# Designing a nanobody against FliS

The target is the flagellar secretion chaperone FliS from a Spirochaetaceae bacterium.

Target sequence: MGLRANPVDAYKQTRVRTASQGRVIVMLYDEAIRQLDVAVHAIGEGTRGYDKVNSAVSKAQQIITELMVSLDFDKGGAFAQSMLNLYMFFNRQLTEANLNKQAEPLQKVHGFLTDLRDAWDEAEKTTSYDNSAGSNGVNIAG

Starting nanobody, numbered sequentially along the chain: QVQLVESGGGLVQAEGSLRLSCLVSGDGVSLYRVGWYRQAPGKQREFVARIGPIFPPEYADSVRGRFTISKDNSKKTLYLQMGSLQPEDTAVYYCRLEQYPGYWGQGTQVTVSS

Computed backbone of the complex, before any changes:
């Protein structure tokens, strides 16, 4: 199941209620990506790095789970369901990578998270700019 | 060990075309989020094009409409089709795996003459 072609439109359907909430989402993606980088490097250390791999993967999975819990199915509809399915796929891939101490599933999730992170960051910047321009009727009152 | 080998560069006249290739090798590596960057003499390396697992390809404004990025996962090869080349496109072009940070190849030189 793929997302729609326009990430800005998808973001607007799950619109965060404040700019600080959108920034938090981007920060969570950034931290998950950082943990995947740590895990990939640690795999390169061989068995000496296994504790680091376990810790980094666990932290990334915790962040992805937090992103799942934050989904708004009432406002997000099909997009929220697609994101849930994708996050579940990520956590399964991370479990497999940690079990087998293999970098490839970590790199796969890294690529997906980076795409999503950039889409969220772009949508958050566009929303912030529009609000700063004082657009009438775009206030999020309900 | 992951290796990136760019090829296909060369000297071309303005308005000409080139196709760059990037062969990626290494155990367990696949093309998930990948892109092209370039660095002109005396300038910082800049983004050119990117293709990821979810969204349509992204292009820098300066190349949109003239360049097309594509990939072949079975051949582990990333491509950049460059058309309507101008002298400003002269640079060393690099491919990059975004999911494998910190790795750059030596690049391939593209020189566009007036």
């Amino acid at each position: 199941m793929g997302l729609r072609a326009n990430p800005v439109d998808a973001y607007k359907q799950t619109r965060v209620r404040t700019a600080s909430q959108g920034r938090v989402i981007v920060m969570l993606y950034d931290e998950a990506i950082r943990q995947l980088d740590v895990a990939v490097h640690a795999i390169g250390e061989g068995t000496r790095g296994y504790d680091k791999v376990n810790s980094a993967v666990s932290k990334a999975q915790q962040i992805i789970t937090e992103l799942m819990v934050s989904l708004d199915f009432d406002k997000g509809g099909a997009f929220a369901q697609s994101m849930l399915n994708l996050y579940m796929f990520f956590n399964r891939q991370l479990t497999e990578a940690n079990l087998n101490k293999q970098a490839e599933p970590l790199q796969k999730v890294h690529g997906f998270l980076t795409d999503l992170r950039d889409a969220w960051d772009e949508a958050e910047k566009t929303t912030s700019y529009d609000n700063s321009a004082g657009s009438n009727g775009v206030n999020i009152a309900g | 060990q992951v290796q990136l080998v760019e090829s296909g560069g060369g000297l071309v006249q303005a308005e000409g075309s080139l196709r760059l290739s990037c062969l990626v090798s290494g155990d367990g590596v696949s093309l998930y989020r990948v892109g092209w960057y370039r660095q002109a003499p005396g300038k910082q390396r800049e983004f050119v094009a990117r293709i990821g697992p979810i969204f349509p390809p992204e292009y820098a404004d300066s190349v949109r409409g003239r360049f097309t990025i594509s990939k072949d996962n079975s051949k582990k090869t990333l491509y950049l089709q460059m058309g309507s080349l101008q002298p400003e496109d002269t640079a060393v072009y690099y491919c990059r795996l975004e999911q494998y940070p910190g790795y750059w190849g030596q690049g391939t030189q593209v020189t566009v003459s007036s």

All structures and outcomes here are computed predictions about the interface, not measurements.

## Design 1

What does Val29→Asp, in the binder's CDR1 loop, do to the starting design?

Result: Predicted binding is essentially unchanged. Val29 only grazes target Gln107, and aspartate finds no lasting partner. Elsewhere, binder Arg33 gains packing against target Asp115, while binder Gln99 loses contact with target His110. The starting design remains the baseline.

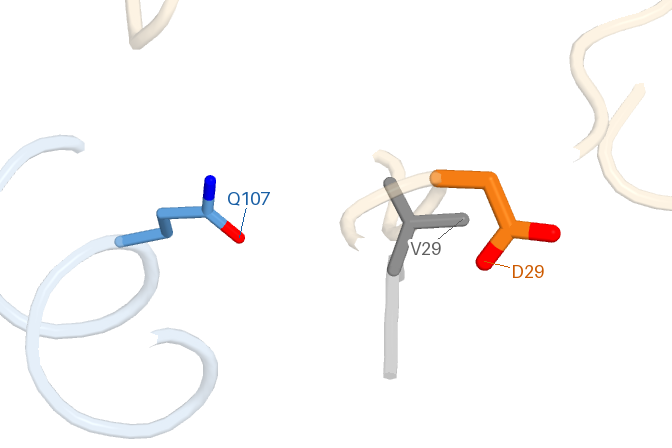
Val29→Asp near target Gln107, with the old side chain gray, the new one orange and target residues blue. These views use one predicted model apiece and draw its polar contacts as dashes; a bond that most other predictions lack is treated as absent in the text.

## Design 2

How does Val29→Ile fare at the same position?

Result: The modelled interface deteriorates sharply. No reliable binding arrangement emerges, which valine's marginal contact does not explain. Since aspartate is tolerated, isoleucine's larger branched shape may fit the loop poorly.

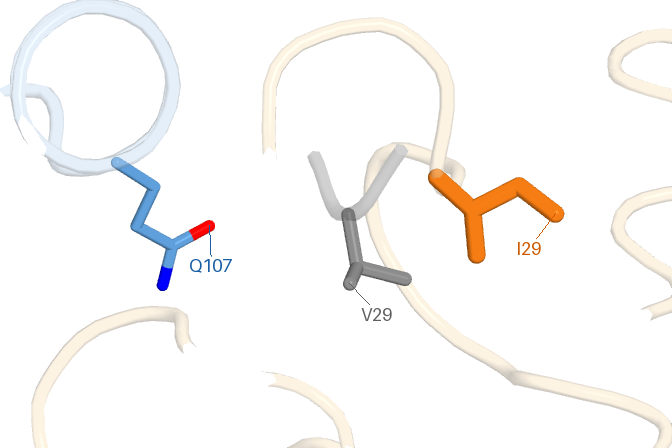
Val29→Ile, overlaid on the baseline pose, near target Gln107.

## Design 3

What follows from Ser30→Arg/Arg33→Leu/Tyr100→Leu, spanning CDR1 and CDR3?

Result: Predicted binding is greatly reduced, and the binder's placement becomes uncertain. In the baseline, Ser30 brushes target Glu104, Tyr100 rests against target Gln107, and Arg33 forms salt bridges with target Asp115 and Asp118. Leucine cannot pair with those charges, a plausible cost, though the replacements are not tested separately here.

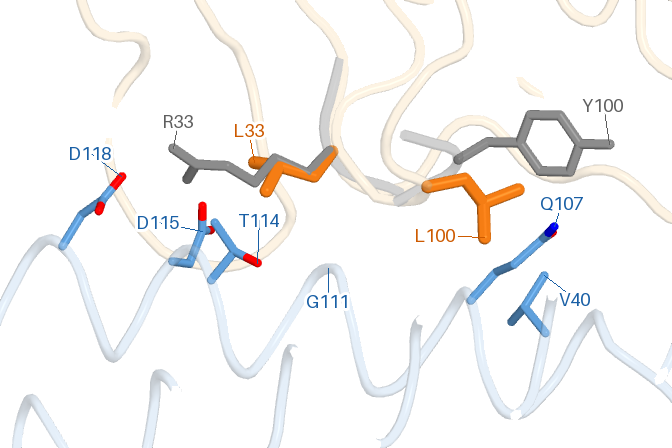
Arg33→Leu/Tyr100→Leu, overlaid on the baseline pose, with target Gln107, Asp115 and Asp118.

## Design 4

What is the effect of Gly28→Pro in CDR1?

Result: This design underperforms badly in silico, with no dependable pose. Gly28 makes only faint contact with target Glu104 and Gln107, so the cause may lie in the backbone: proline forbids many conformations that glycine allows.

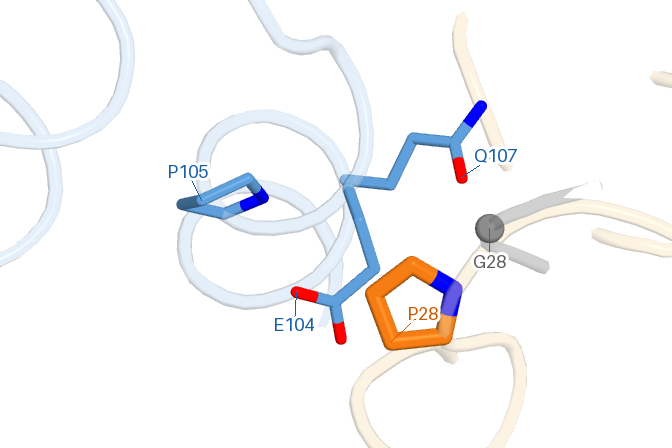
Gly28→Pro, overlaid on the baseline pose, beside target Glu104, Pro105 and Gln107.

## Design 5

How does the binder respond to Gly52→Ile in CDR2?

Result: It is predicted to bind far more weakly and cannot be placed with confidence. Gly52 sits just within reach of target Asp115, and a branched side chain there may crowd the neighbouring contact residues.

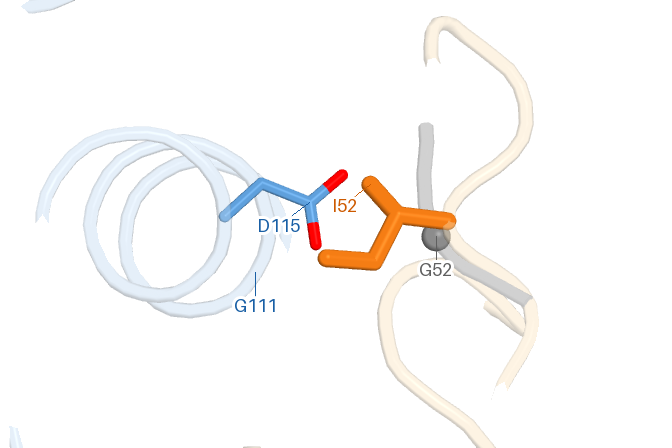
Gly52→Ile, overlaid on the baseline pose, near target Gly111 and Asp115.

## Design 6

What happens with Phe55→Leu/Gln99→Asn/Tyr100→Lys, across CDR2 and CDR3?

Result: The combination is predicted to impair binding severely, leaving no convincing pose. In the baseline, Phe55 lies against target Asp115, Leu116 and Ala119, while binder Gln99 and Tyr100 both meet target Gln107. Removing both rings and shortening the glutamine probably sacrifices packing.

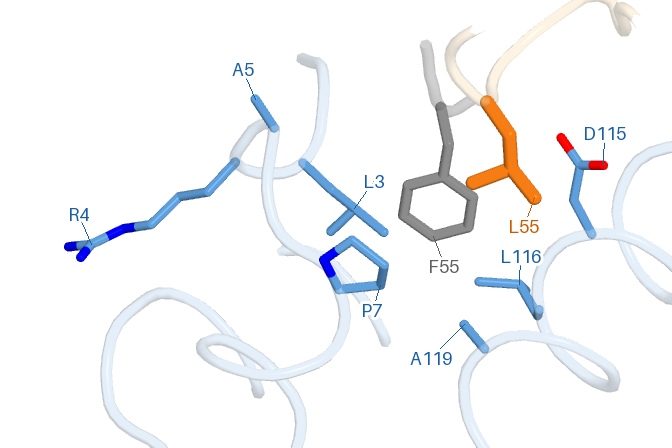
Phe55→Leu, overlaid on the baseline pose, with target Asp115, Leu116 and Ala119.

## Design 7

What does Glu98→Asn do in CDR3?

Result: Predicted binding is greatly improved. Glu98 skims target His110, and asparagine only lightly touches target His110 and Thr114. The larger change is at binder Tyr100, which gains packing against target Asp37 and His41 and a backbone hydrogen bond to target Gln107. Binder Gln99 loses its contact with target His110.

A shorter, neutral side chain may let the loop settle against this acid-rich surface. This design becomes the baseline.

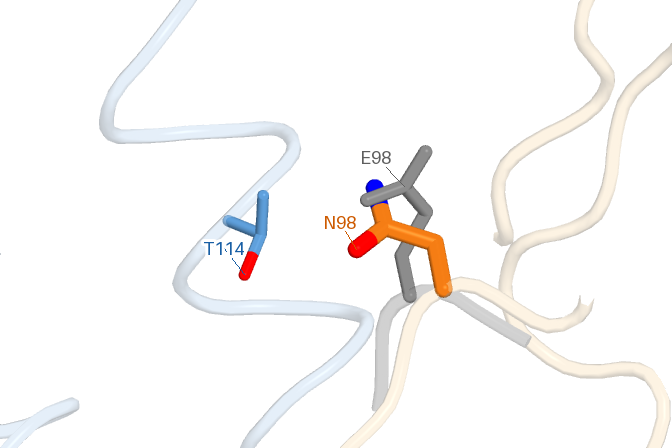
Glu98→Asn beside target Thr114.

## Design 8

How does Arg50→Tyr/Asn98→Ser/Gln99→Asn compare with the new baseline?

Result: It underperforms by a wide margin in silico, and its pose is unresolved. Baseline Arg50, in CDR2, grazes target Asp118, and Gln99 leans on target Gln107. Losing a positive charge near the aspartate could matter, as could reshaping CDR3.

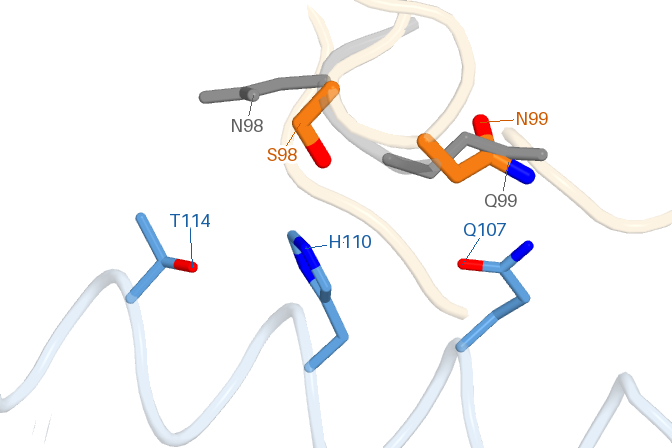
Asn98→Ser/Gln99→Asn, overlaid on the baseline pose, with target Gln107, His110 and Thr114.

## Design 9

What comes of Tyr32→Asp/Pro53→Asn/Phe55→Ile, in CDR1 and CDR2?

Result: The modelled interface deteriorates greatly, with no trustworthy arrangement. Baseline Tyr32 hydrogen-bonds to target Glu104 and lies along target Gln107 and Lys108, while Pro53 fits against target Gly111, Phe112 and Asp115. Aspartate could repel Glu104, and the other replacements may loosen the fit to the helix.

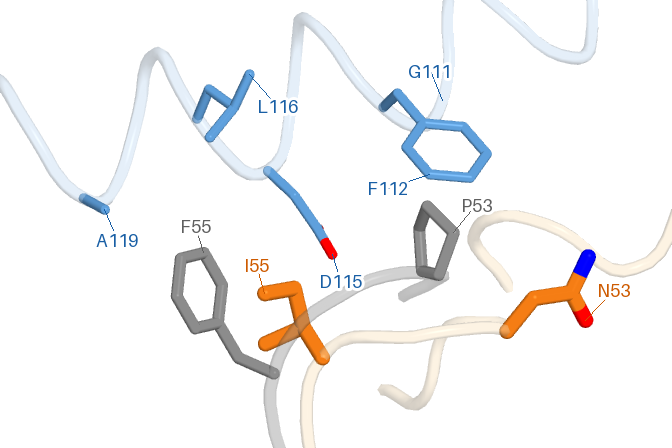
Pro53→Asn/Phe55→Ile, overlaid on the baseline pose, with target Gly111, Phe112, Asp115, Leu116 and Ala119.

## Design 10

Where does Gly52→Leu/Ile54→Tyr/Gln99→Gly lead?

Result: Predicted binding is strongly reduced, and no clear pose survives. Baseline Ile54, in CDR2, nestles against target Phe112 and Leu116, with a backbone hydrogen bond to target Asp115. Tyrosine may be too large there, although Design 5 suggests that bulk at position 52 could be enough to explain the loss.

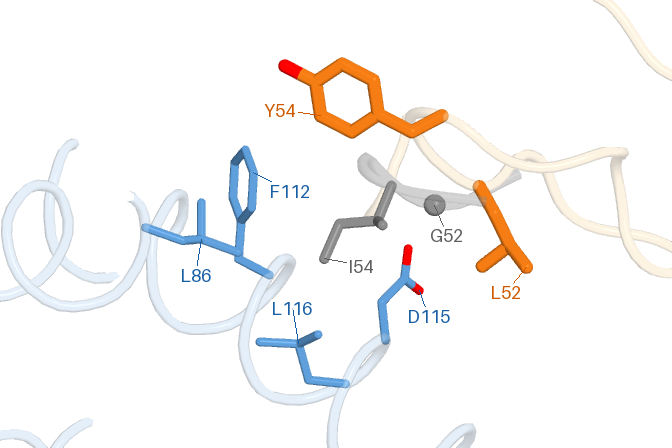
Gly52→Leu/Ile54→Tyr, overlaid on the baseline pose, with target Leu86, Phe112, Asp115 and Leu116.

## Design 11

What does Tyr100→Lys do on its own?

Result: The design is predicted to bind much more weakly. Tyr100 covers target Asp37, Val40 and His41 and makes a backbone hydrogen bond to target Gln107. Lysine holds no steady contact, despite the nearby aspartate. A new backbone hydrogen bond between binder Gly28 and target Gln107 apparently does not compensate.

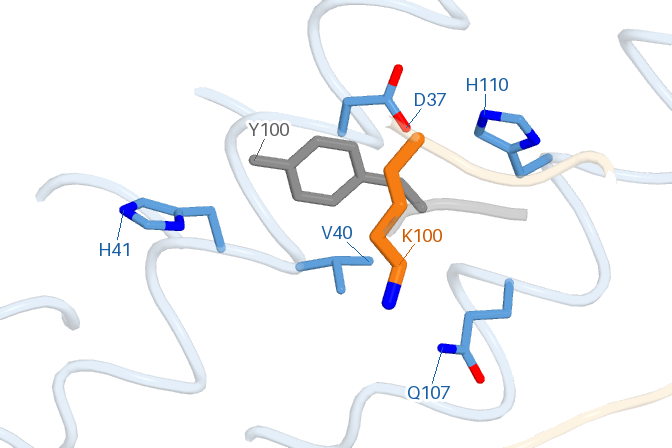
Tyr100→Lys with target Asp37, Val40, His41, Gln107 and His110.

## Design 12

And what about Tyr100→Leu?

Result: Leucine is also predicted to impair binding heavily, and the binder's position becomes uncertain. Hydrophobicity alone seems insufficient, suggesting that the patch around target Val40 and His41 prefers tyrosine's broad, flat ring.

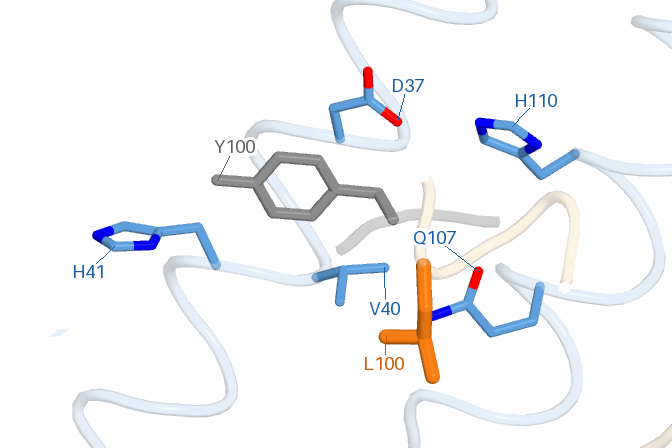
Tyr100→Leu, overlaid on the baseline pose, with target Asp37, Val40, His41 and Gln107.

## Design 13

How does Pro56→Gly/Glu58→Gln/Gly102→Ser, in CDR2 and CDR3, perform?

Result: The modelled interface improves. None of these positions holds a lasting target contact before or after. However, binder Arg33 gains packing against target Gly111, and binder Phe55 gains a backbone hydrogen bond to target Asp115.

Altered loop flexibility or reduced negative charge may be responsible, but no single replacement can be credited. All three join Asn98 in the baseline.

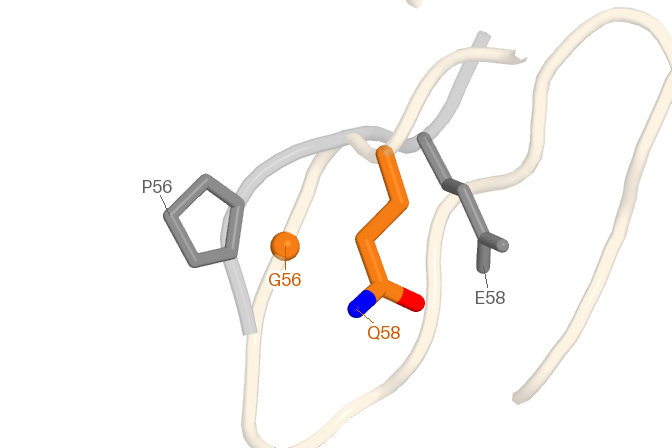
Pro56→Gly/Glu58→Gln, with no target residue close enough to be drawn.

## Design 14

What is the outcome of Arg33→Gly/Arg50→Asn/Ile54→Glu?

Result: Predicted binding is drastically reduced, with no credible pose. Glycine cannot supply Arg33's salt bridges, asparagine removes another positive charge near target Asp118, and glutamate brings a negative charge toward target Phe112, Asp115 and Leu116. Any of these could contribute.

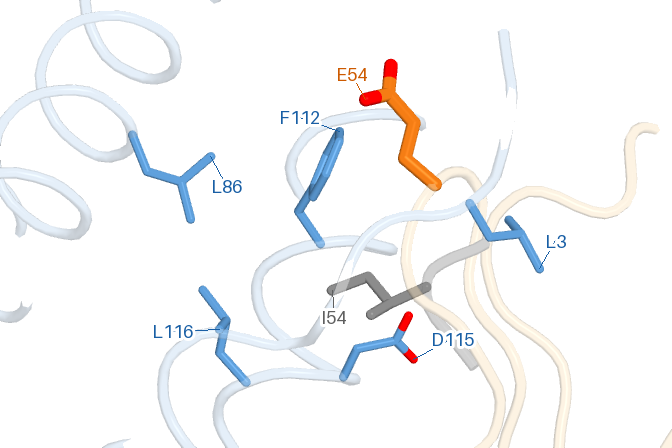
Ile54→Glu with target Leu86, Phe112, Asp115 and Leu116.

## Design 15

How does Tyr32→Gln/Pro53→Thr/Tyr100→Lys affect the complex?

Result: The design substantially underperforms in silico and has no reliable placement. Each loop loses a ring that rests on the target. Lysine at position 100 is already damaging alone in Design 11, so the cost of the other replacements is unclear.

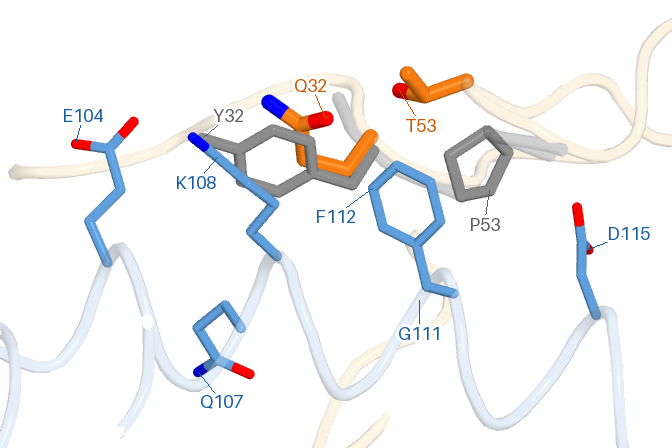
Tyr32→Gln/Pro53→Thr, overlaid on the baseline pose, with target Glu104, Lys108, Gly111 and Phe112.

## What this target wants

The best design carries Pro56→Gly/Glu58→Gln/Glu98→Asn/Gly102→Ser. It has a confidently modelled interface and is predicted to bind far more tightly than the starting nanobody.

Final sequence: QVQLVESGGGLVQAEGSLRLSCLVSGDGVSLYRVGWYRQAPGKQREFVARIGPIFGPQYADSVRGRFTISKDNSKKTLYLQMGSLQPEDTAVYYCRLNQYPSYWGQGTQVTVSS

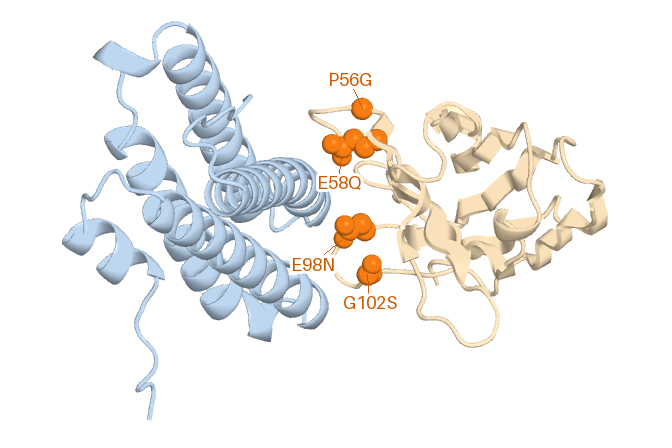
The final complex, with the target pale blue, the binder pale orange and side chains that differ from the start as orange spheres.

The predictions favor a binder that follows the target's helical surface from Glu104 to Ala119. In CDR1, Tyr32 offers a ring and a hydrogen bond to target Glu104, and positively charged Arg33 pairs with target Asp115 and Asp118. In CDR2, Pro53, Ile54 and Phe55 supply nonpolar packing from target Gly111 to Ala119. In CDR3, polar Gln99 rests on target Gln107. These positions are changed only in combinations, so their individual needs are inferred.

The evidence is more direct for binder Tyr100, which reaches target Asp37, Val40 and His41 and which neither lysine nor leucine can replace.

Around these contacts, the predictions favor asparagine over glutamate at binder position 98, and Gly56, Gln58 and Ser102 as a set. They disfavor proline at 28, isoleucine at 29, bulk at 52, and combinations that strip away the contacting rings or arginines. Both gains come from residues that hardly meet the target, apparently by helping the existing contact residues fit better.